Q: A tryptophan sits on a helix of TniQ, a protein from Bacteroidota, with a nanobody modelled against it. Both chains are numbered sequentially, without antibody numbering.

Target: MSDHSISIVPKISSYPEKIFKAQTILTWLVSENIVKPELSDCVLSIDSGYAVSEGARLITAYPDQLPFDLITNGLEVITERRVFYTGENGMEECICPHCKENIAQENWRFLNNWYKQLSDELICPLCNVGTEIHQFRFEPEWGFSDLGFTFWNWPLLKESFIASFKEKLGSDISIVYTHI

Starting nanobody: QVQLVESGGGVVQTGDSLMLSCTVSGHTDDVFITGWFRQTPRKQREFVAAIAILDGIVIYGNSVKGRFTVSRDNAKNMVYLRMNSLKPEDTAVYFCAVSKSLSLKSFVNQENLYWGQGTQVTVSS

How do they meet?

A: The binder's CDR1 lies along the target's Asn107, Trp108 and Arg109. CDR2 forms backbone hydrogen bonds with target Leu44 and Val83, and CDR3 reaches Tyr85 and Glu88. Every structure and outcome here is a computed prediction, not a laboratory finding.

Q: In the first round, is Asp30Glu/Asp55Ile likely to hurt binding?

A: Yes, severely, by prediction. Binder Asp30 hydrogen-bonds to target Asn107 and pairs with Arg109, while binder Asp55 rests on Tyr85 and makes a backbone hydrogen bond to Arg82. The variant has no reliable placement, and either replacement could be responsible.

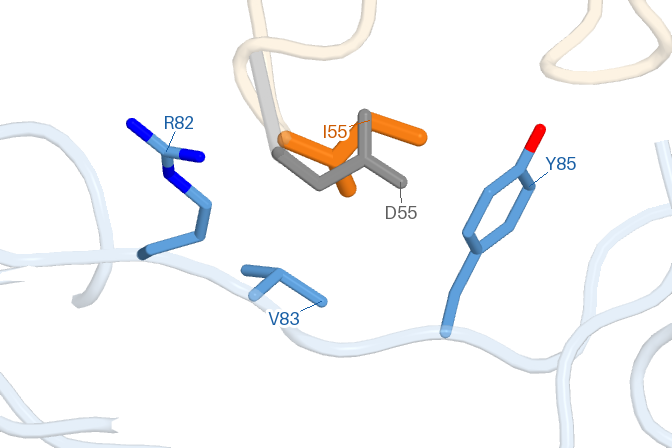
Asp55Ile near Arg82, Val83 and Tyr85, with the old side chain gray, the new orange and target residues blue. In every panel, a dashed line is a polar contact in that particular model; the text goes by what most predictions agree on, which may be fewer bonds.

Q: Should Phe32Met/Ala52Leu be avoided?

A: Yes, predicted binding drops sharply. Phe32 in CDR1 lies against target Trp108, and Ala52 in CDR2 grazes Tyr85. Losing an aromatic ring or crowding a small position might explain why no clear pose emerges.

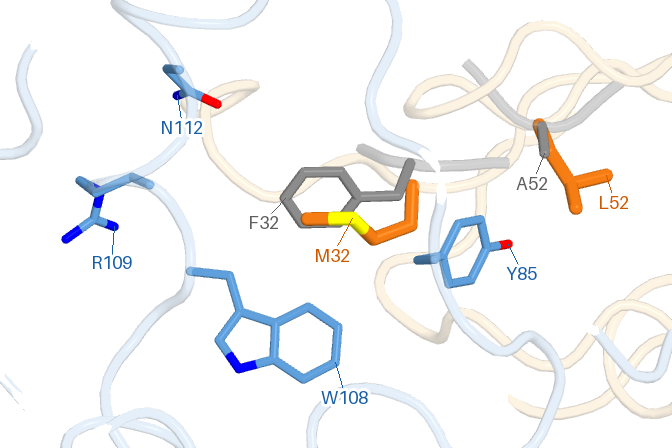
Phe32Met/Ala52Leu near target Tyr85, Trp108, Arg109 and Asn112.

Q: Up, down or flat after Gly56His/Lys105Arg?

A: Up, in the prediction. Where glycine only brushed the target, His56 in CDR2 packs against Glu80 and Arg82 and hydrogen-bonds to Glu80. In CDR3, Arg105 forms a salt bridge with target Glu88, which lysine hardly reached. Either could help, and this becomes the parent, the design that further replacements build on.

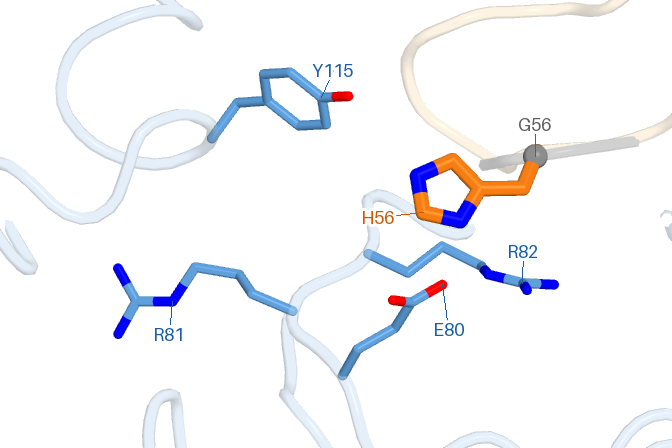
Gly56His near target Glu80, Arg82 and Tyr115.

Q: Should I expect Asp29Phe/Val58Thr to leave binding intact or change it?

A: Expect a change, much for the worse. Binder Asp29 forms a salt bridge with target Arg109, which phenylalanine cannot. Binder Val58 packs against Leu44 and Ser45, and threonine makes that position more polar. The resulting pose is too uncertain to interpret.

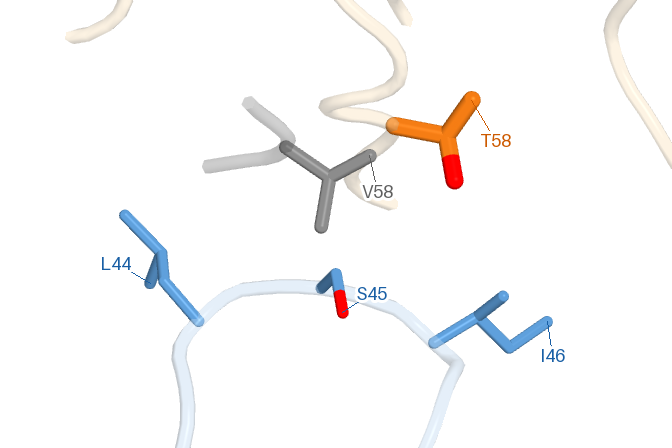
Val58Thr near target Leu44, Ser45 and Ile46.

Q: Does Ser101Gly retain, exceed or fall short of the parent's binding?

A: It is predicted to exceed it. Both residues only skim target Trp108, but the neighboring binder Leu102 gains packing against target Gly90. Glycine's flexibility may let CDR3 settle closer. This is the new parent.

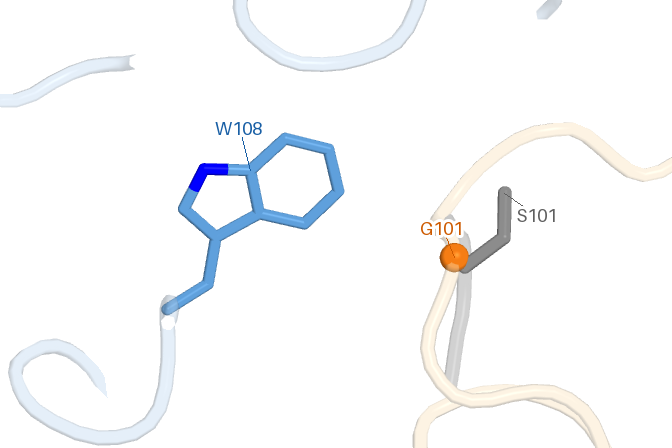
Ser101Gly beside target Trp108.

Q: Is Ile53Met/Ile57Tyr likely to weaken the interaction?

A: Yes, greatly, as modelled. Binder Ile53 packs on target Tyr115 and makes a backbone hydrogen bond to it, whereas methionine scarcely reaches it. Binder Ile57 nestles among Leu44, Trp152 and Ile180, but tyrosine keeps only Trp152. Binder His56 also loses target Glu80, suggesting that CDR2 fits less closely.

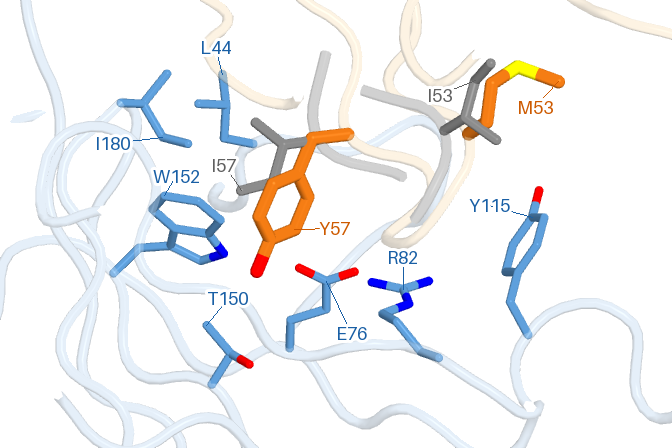
Ile53Met/Ile57Tyr near target Leu44, Tyr115, Trp152 and Ile180.

Q: Is Leu54Phe/Val58Ala one to avoid?

A: Yes, computed binding falls steeply. Phe54 still packs on target Val83 and Tyr115, and Ala58 just grazes Leu44, but the backbone hydrogen bonds to Val83 and Leu44 are gone. Binder Asp55 loses its contacts too. New contacts with target Trp108 and Tyr85 apparently cannot offset the disturbed CDR2.

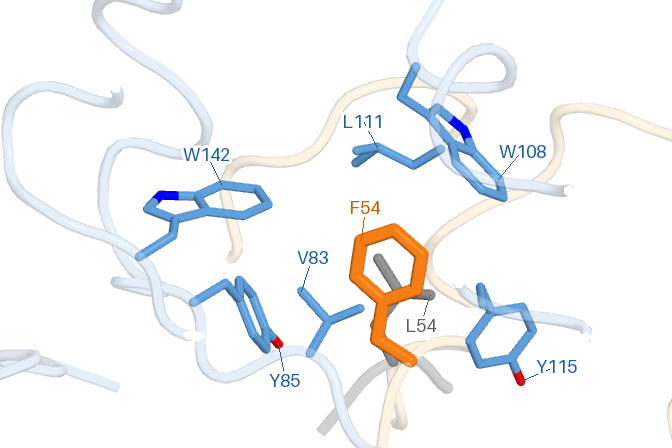
Leu54Phe near target Val83, Tyr85 and Tyr115.

Q: Up, down or flat with Leu102Ile/Ser103Asp?

A: Far down, by prediction. Binder Ile102 keeps target Tyr85 and Trp108 but loses leucine's packing on Gly90 and Trp142. Binder Ser103 hydrogen-bonds to the backbone of target Glu88, whereas aspartate brings a negative charge beside that glutamate. Poorer packing and repulsion may both contribute.

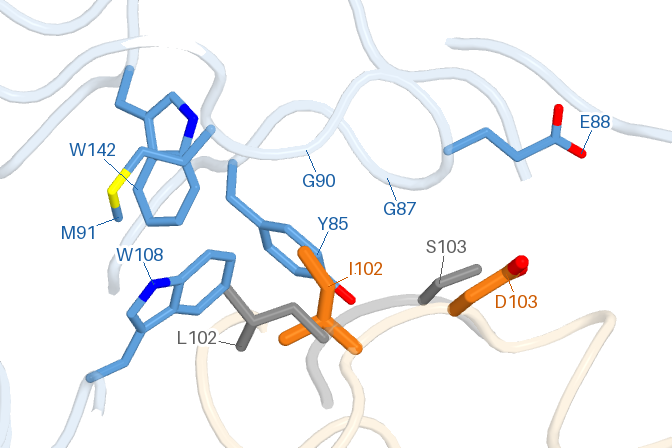
Leu102Ile/Ser103Asp near target Tyr85, Glu88, Gly90, Trp108 and Trp142.

Q: Would Asp30Glu/Ile57Trp preserve binding or change it?

A: It is predicted to make it much worse, with no dependable pose. Glutamate keeps binder Asp30's charge but may overshoot target Asn107 and Arg109. Tryptophan may be too bulky for Ile57's niche beside target Trp152.

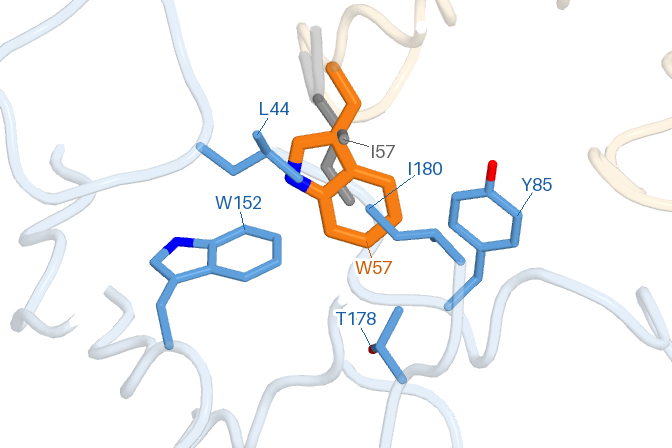
Ile57Trp near target Leu44, Trp152 and Ile180.

Q: Does Leu54Ile/Ser103Phe match, beat or trail the parent?

A: It trails far behind in the prediction, and its placement is unclear. Isoleucine branches close to the backbone that binder Leu54 pairs with target Val83. Phenylalanine lacks the hydroxyl that binder Ser103 can offer Glu88. Either might spoil the fit.

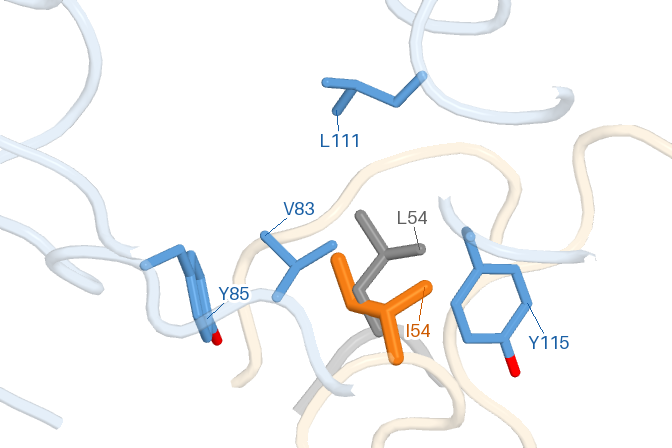
Leu54Ile near target Val83, Tyr85, Leu111 and Tyr115.

Q: Is Phe32Asn/Ile59Leu likely to harm binding?

A: Yes, the predicted loss is large, leaving no credible pose. Ile59 in CDR2 has only glancing contact with target Leu44. Trading binder Phe32's ring against Trp108 for a small polar amide seems the likelier cause, though it is not tested alone.

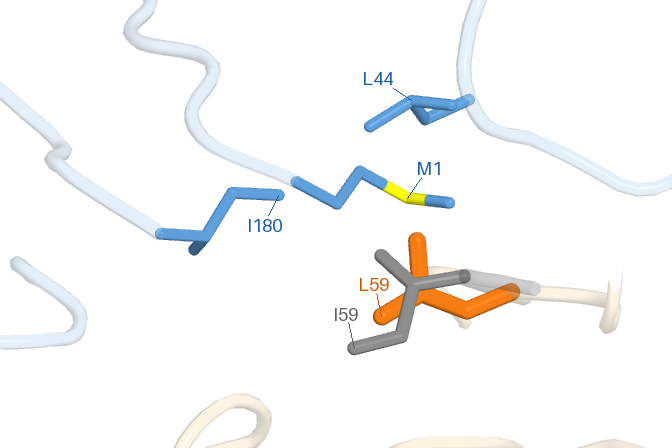
Ile59Leu near target Met1, Leu44 and Ile180.

Q: Should I steer clear of His56Ala/Ile57Gly?

A: Yes, modelled binding drops heavily. In the parent, His56 hydrogen-bonds to target Glu80, Arg82 and Tyr115, while Ile57 fills the hydrophobic niche. Stripping back both side chains plausibly explains why the variant finds no definite position.

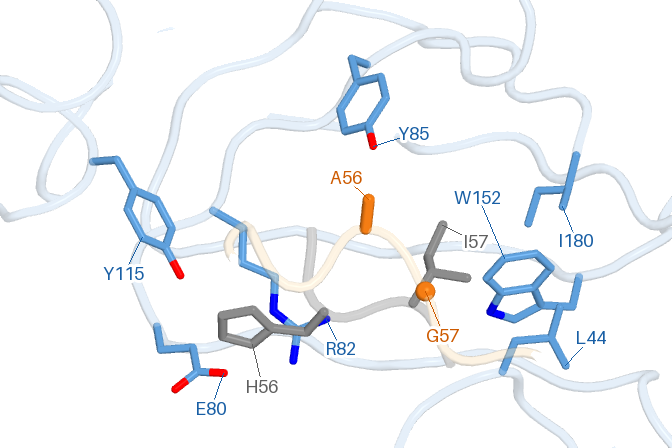
His56Ala/Ile57Gly laid onto the parent's pose, near target Glu80, Arg82, Tyr115 and Trp152.

Q: Up, down or flat for Asp29Ser/Val58Pro?

A: Sharply down, as computed, with an unresolved pose. Serine gives up binder Asp29's charge pairing with target Arg109. Proline has no backbone amide hydrogen and may disrupt binder Val58's pairing with Leu44.

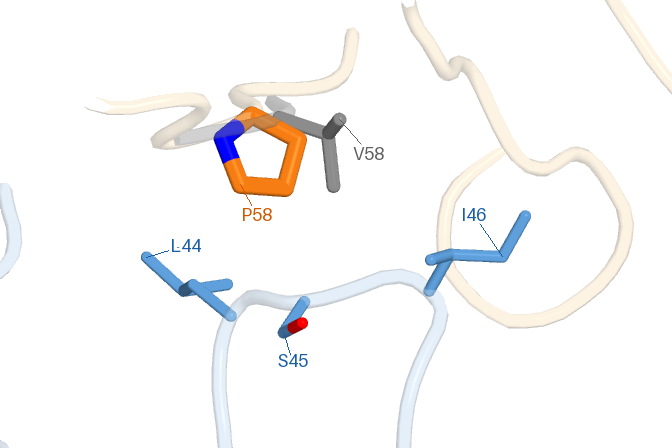
Val58Pro near target Leu44, Ser45 and Ile46.

Q: Should I expect binding to hold or shift with Asp29Phe/His56Gly?

A: Expect a large shift for the worse. The binder gives up both its Asp29 salt bridge and its His56 hydrogen bonds, and no trustworthy pose remains. The starting design docks with Gly56, which points suspicion toward Asp29Phe.

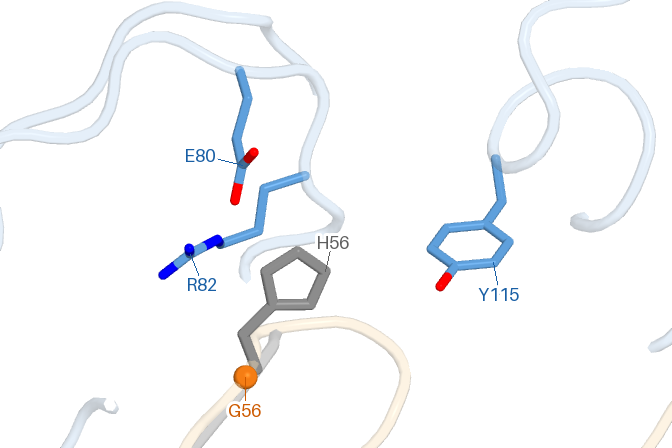
His56Gly near target Glu80, Arg82 and Tyr115.

Q: Does Phe32Leu/Lys100Ile equal, exceed or fall short of the parent?

A: Its predicted binding falls far short. Binder Phe32 packs on target Trp108 and Lys100 in CDR3 brushes it, but neither new residue keeps a consistent contact. Binder Asp29 switches its salt bridge from target Arg109 to Lys116, suggesting that CDR1 slips.

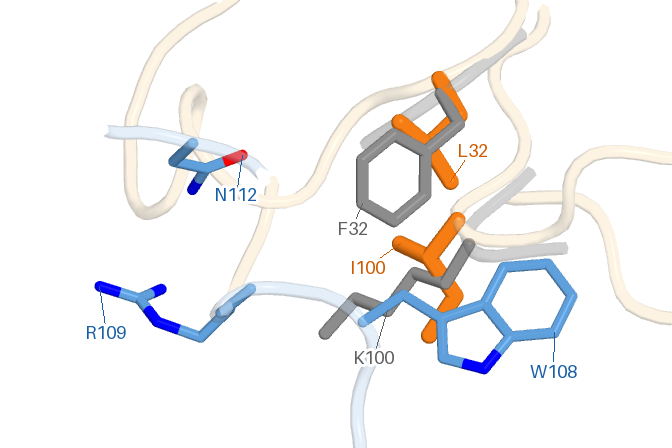
Phe32Leu/Lys100Ile near target Trp108, Arg109 and Asn112.

Q: Is Asp29His likely to hurt?

A: Yes, badly, by prediction. The binder loses its Asp29 salt bridge to target Arg109 and backbone hydrogen bond to Asn112. Histidine instead engages target Asn107, which binder Asp30 loses. As a lone replacement, it is the clearest sign that aspartate matters here, probably through its charge.

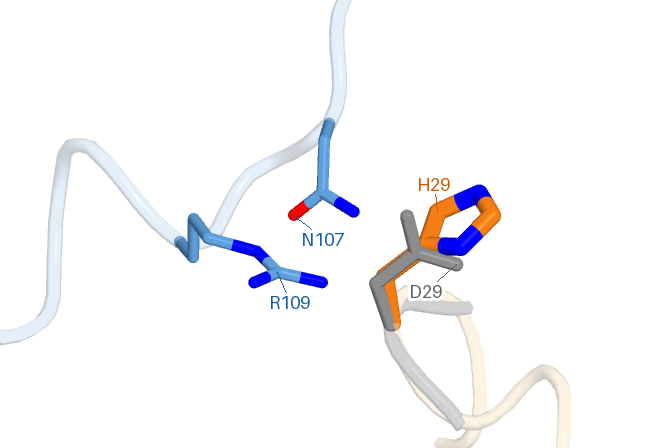
Asp29His near target Asn107 and Arg109, with the parent laid onto the new pose.

Q: Should Asp55Ser/Ser106Arg be avoided?

A: No, it boosts predicted binding and becomes the parent. Binder Ser55 keeps aspartate's contacts with target Arg82 and Tyr85. Arg106 in CDR3 lightly touches Glu88 and Asn89, where serine had no lasting contact, while binder Ile53 loses its packing on Tyr115. The contacts explain little, though added positive charge near Glu88 may help.

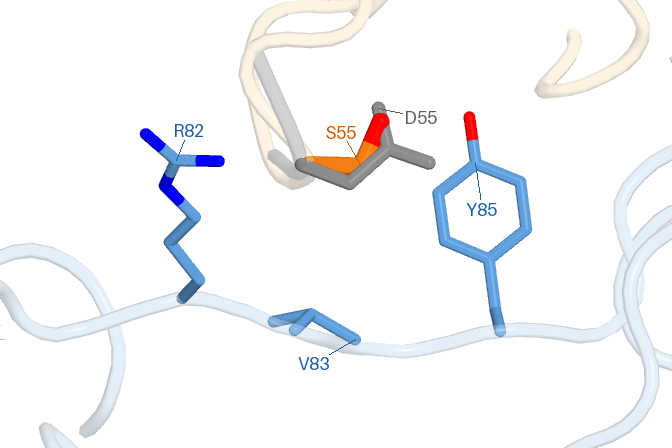
Asp55Ser near target Arg82, Val83 and Tyr85.

Q: Up, down or flat after Asp29Phe/His56Thr?

A: Well down, in the prediction. Binder Phe29 packs on target Asn107 and Arg109, but both Asp29's and Asp30's salt bridges to Arg109 disappear. Binder Thr56 holds Arg82 yet loses histidine's hydrogen bond to Tyr115. Packing seems a poor substitute for charge pairing here.

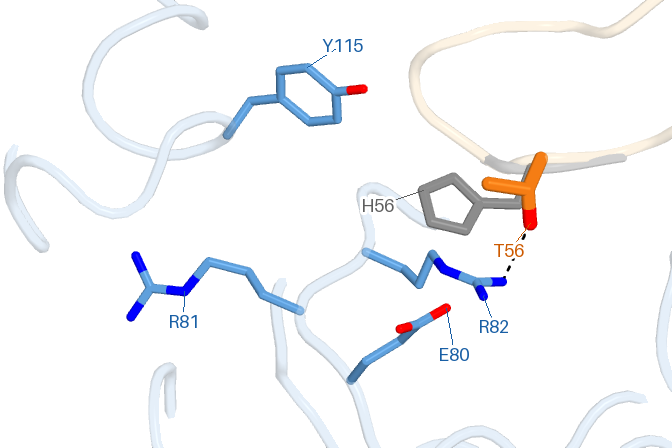
His56Thr near target Glu80, Arg82 and Tyr115.

Q: Which design is best overall?

A: The one carrying Asp55Ser/Gly56His/Ser101Gly/Lys105Arg/Ser106Arg. It has a confidently modelled interface and is predicted to bind far better than the start.

Final nanobody: QVQLVESGGGVVQTGDSLMLSCTVSGHTDDVFITGWFRQTPRKQREFVAAIAILSHIVIYGNSVKGRFTVSRDNAKNMVYLRMNSLKPEDTAVYFCAVSKGLSLRRFVNQENLYWGQGTQVTVSS

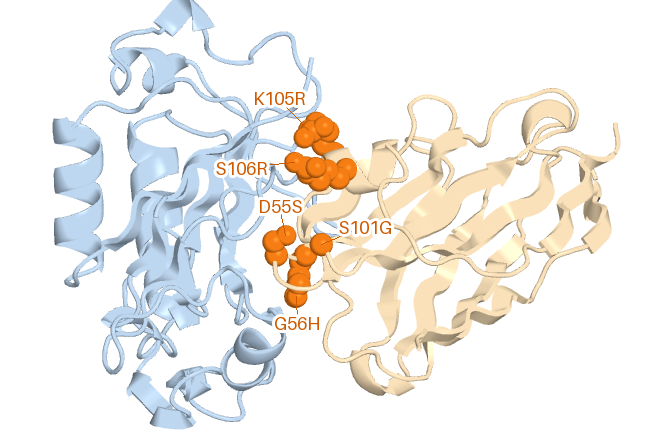
The final complex, with the target pale blue, the binder pale orange and side chains that differ from the start as orange spheres.

Q: What does this target want from a binder?

A: In CDR1, the predictions favor aspartates at 29 and 30 facing target Arg109, and Phe32 against Trp108. In CDR2, they favor Leu54 and Val58 pairing backbones with target Val83 and Leu44, Ile53 beside Tyr115, a small polar residue at 55, histidine at 56 near Arg82, and compact, hydrophobic Ile57 beside Trp152. In CDR3, they favor Gly101, Leu102 packed among target Tyr85, Trp108 and Trp142, and Ser103 with arginines at 105 and 106 near Glu88.

They disfavor removing Asp29's charge or Phe32's ring, putting aromatics or glycine at 57, disturbing CDR2's backbone pairing, and placing an acid beside target Glu88. Only Ser101Gly and Asp29His are tested alone, so the other preferences are inferred from paired replacements and modelled contacts.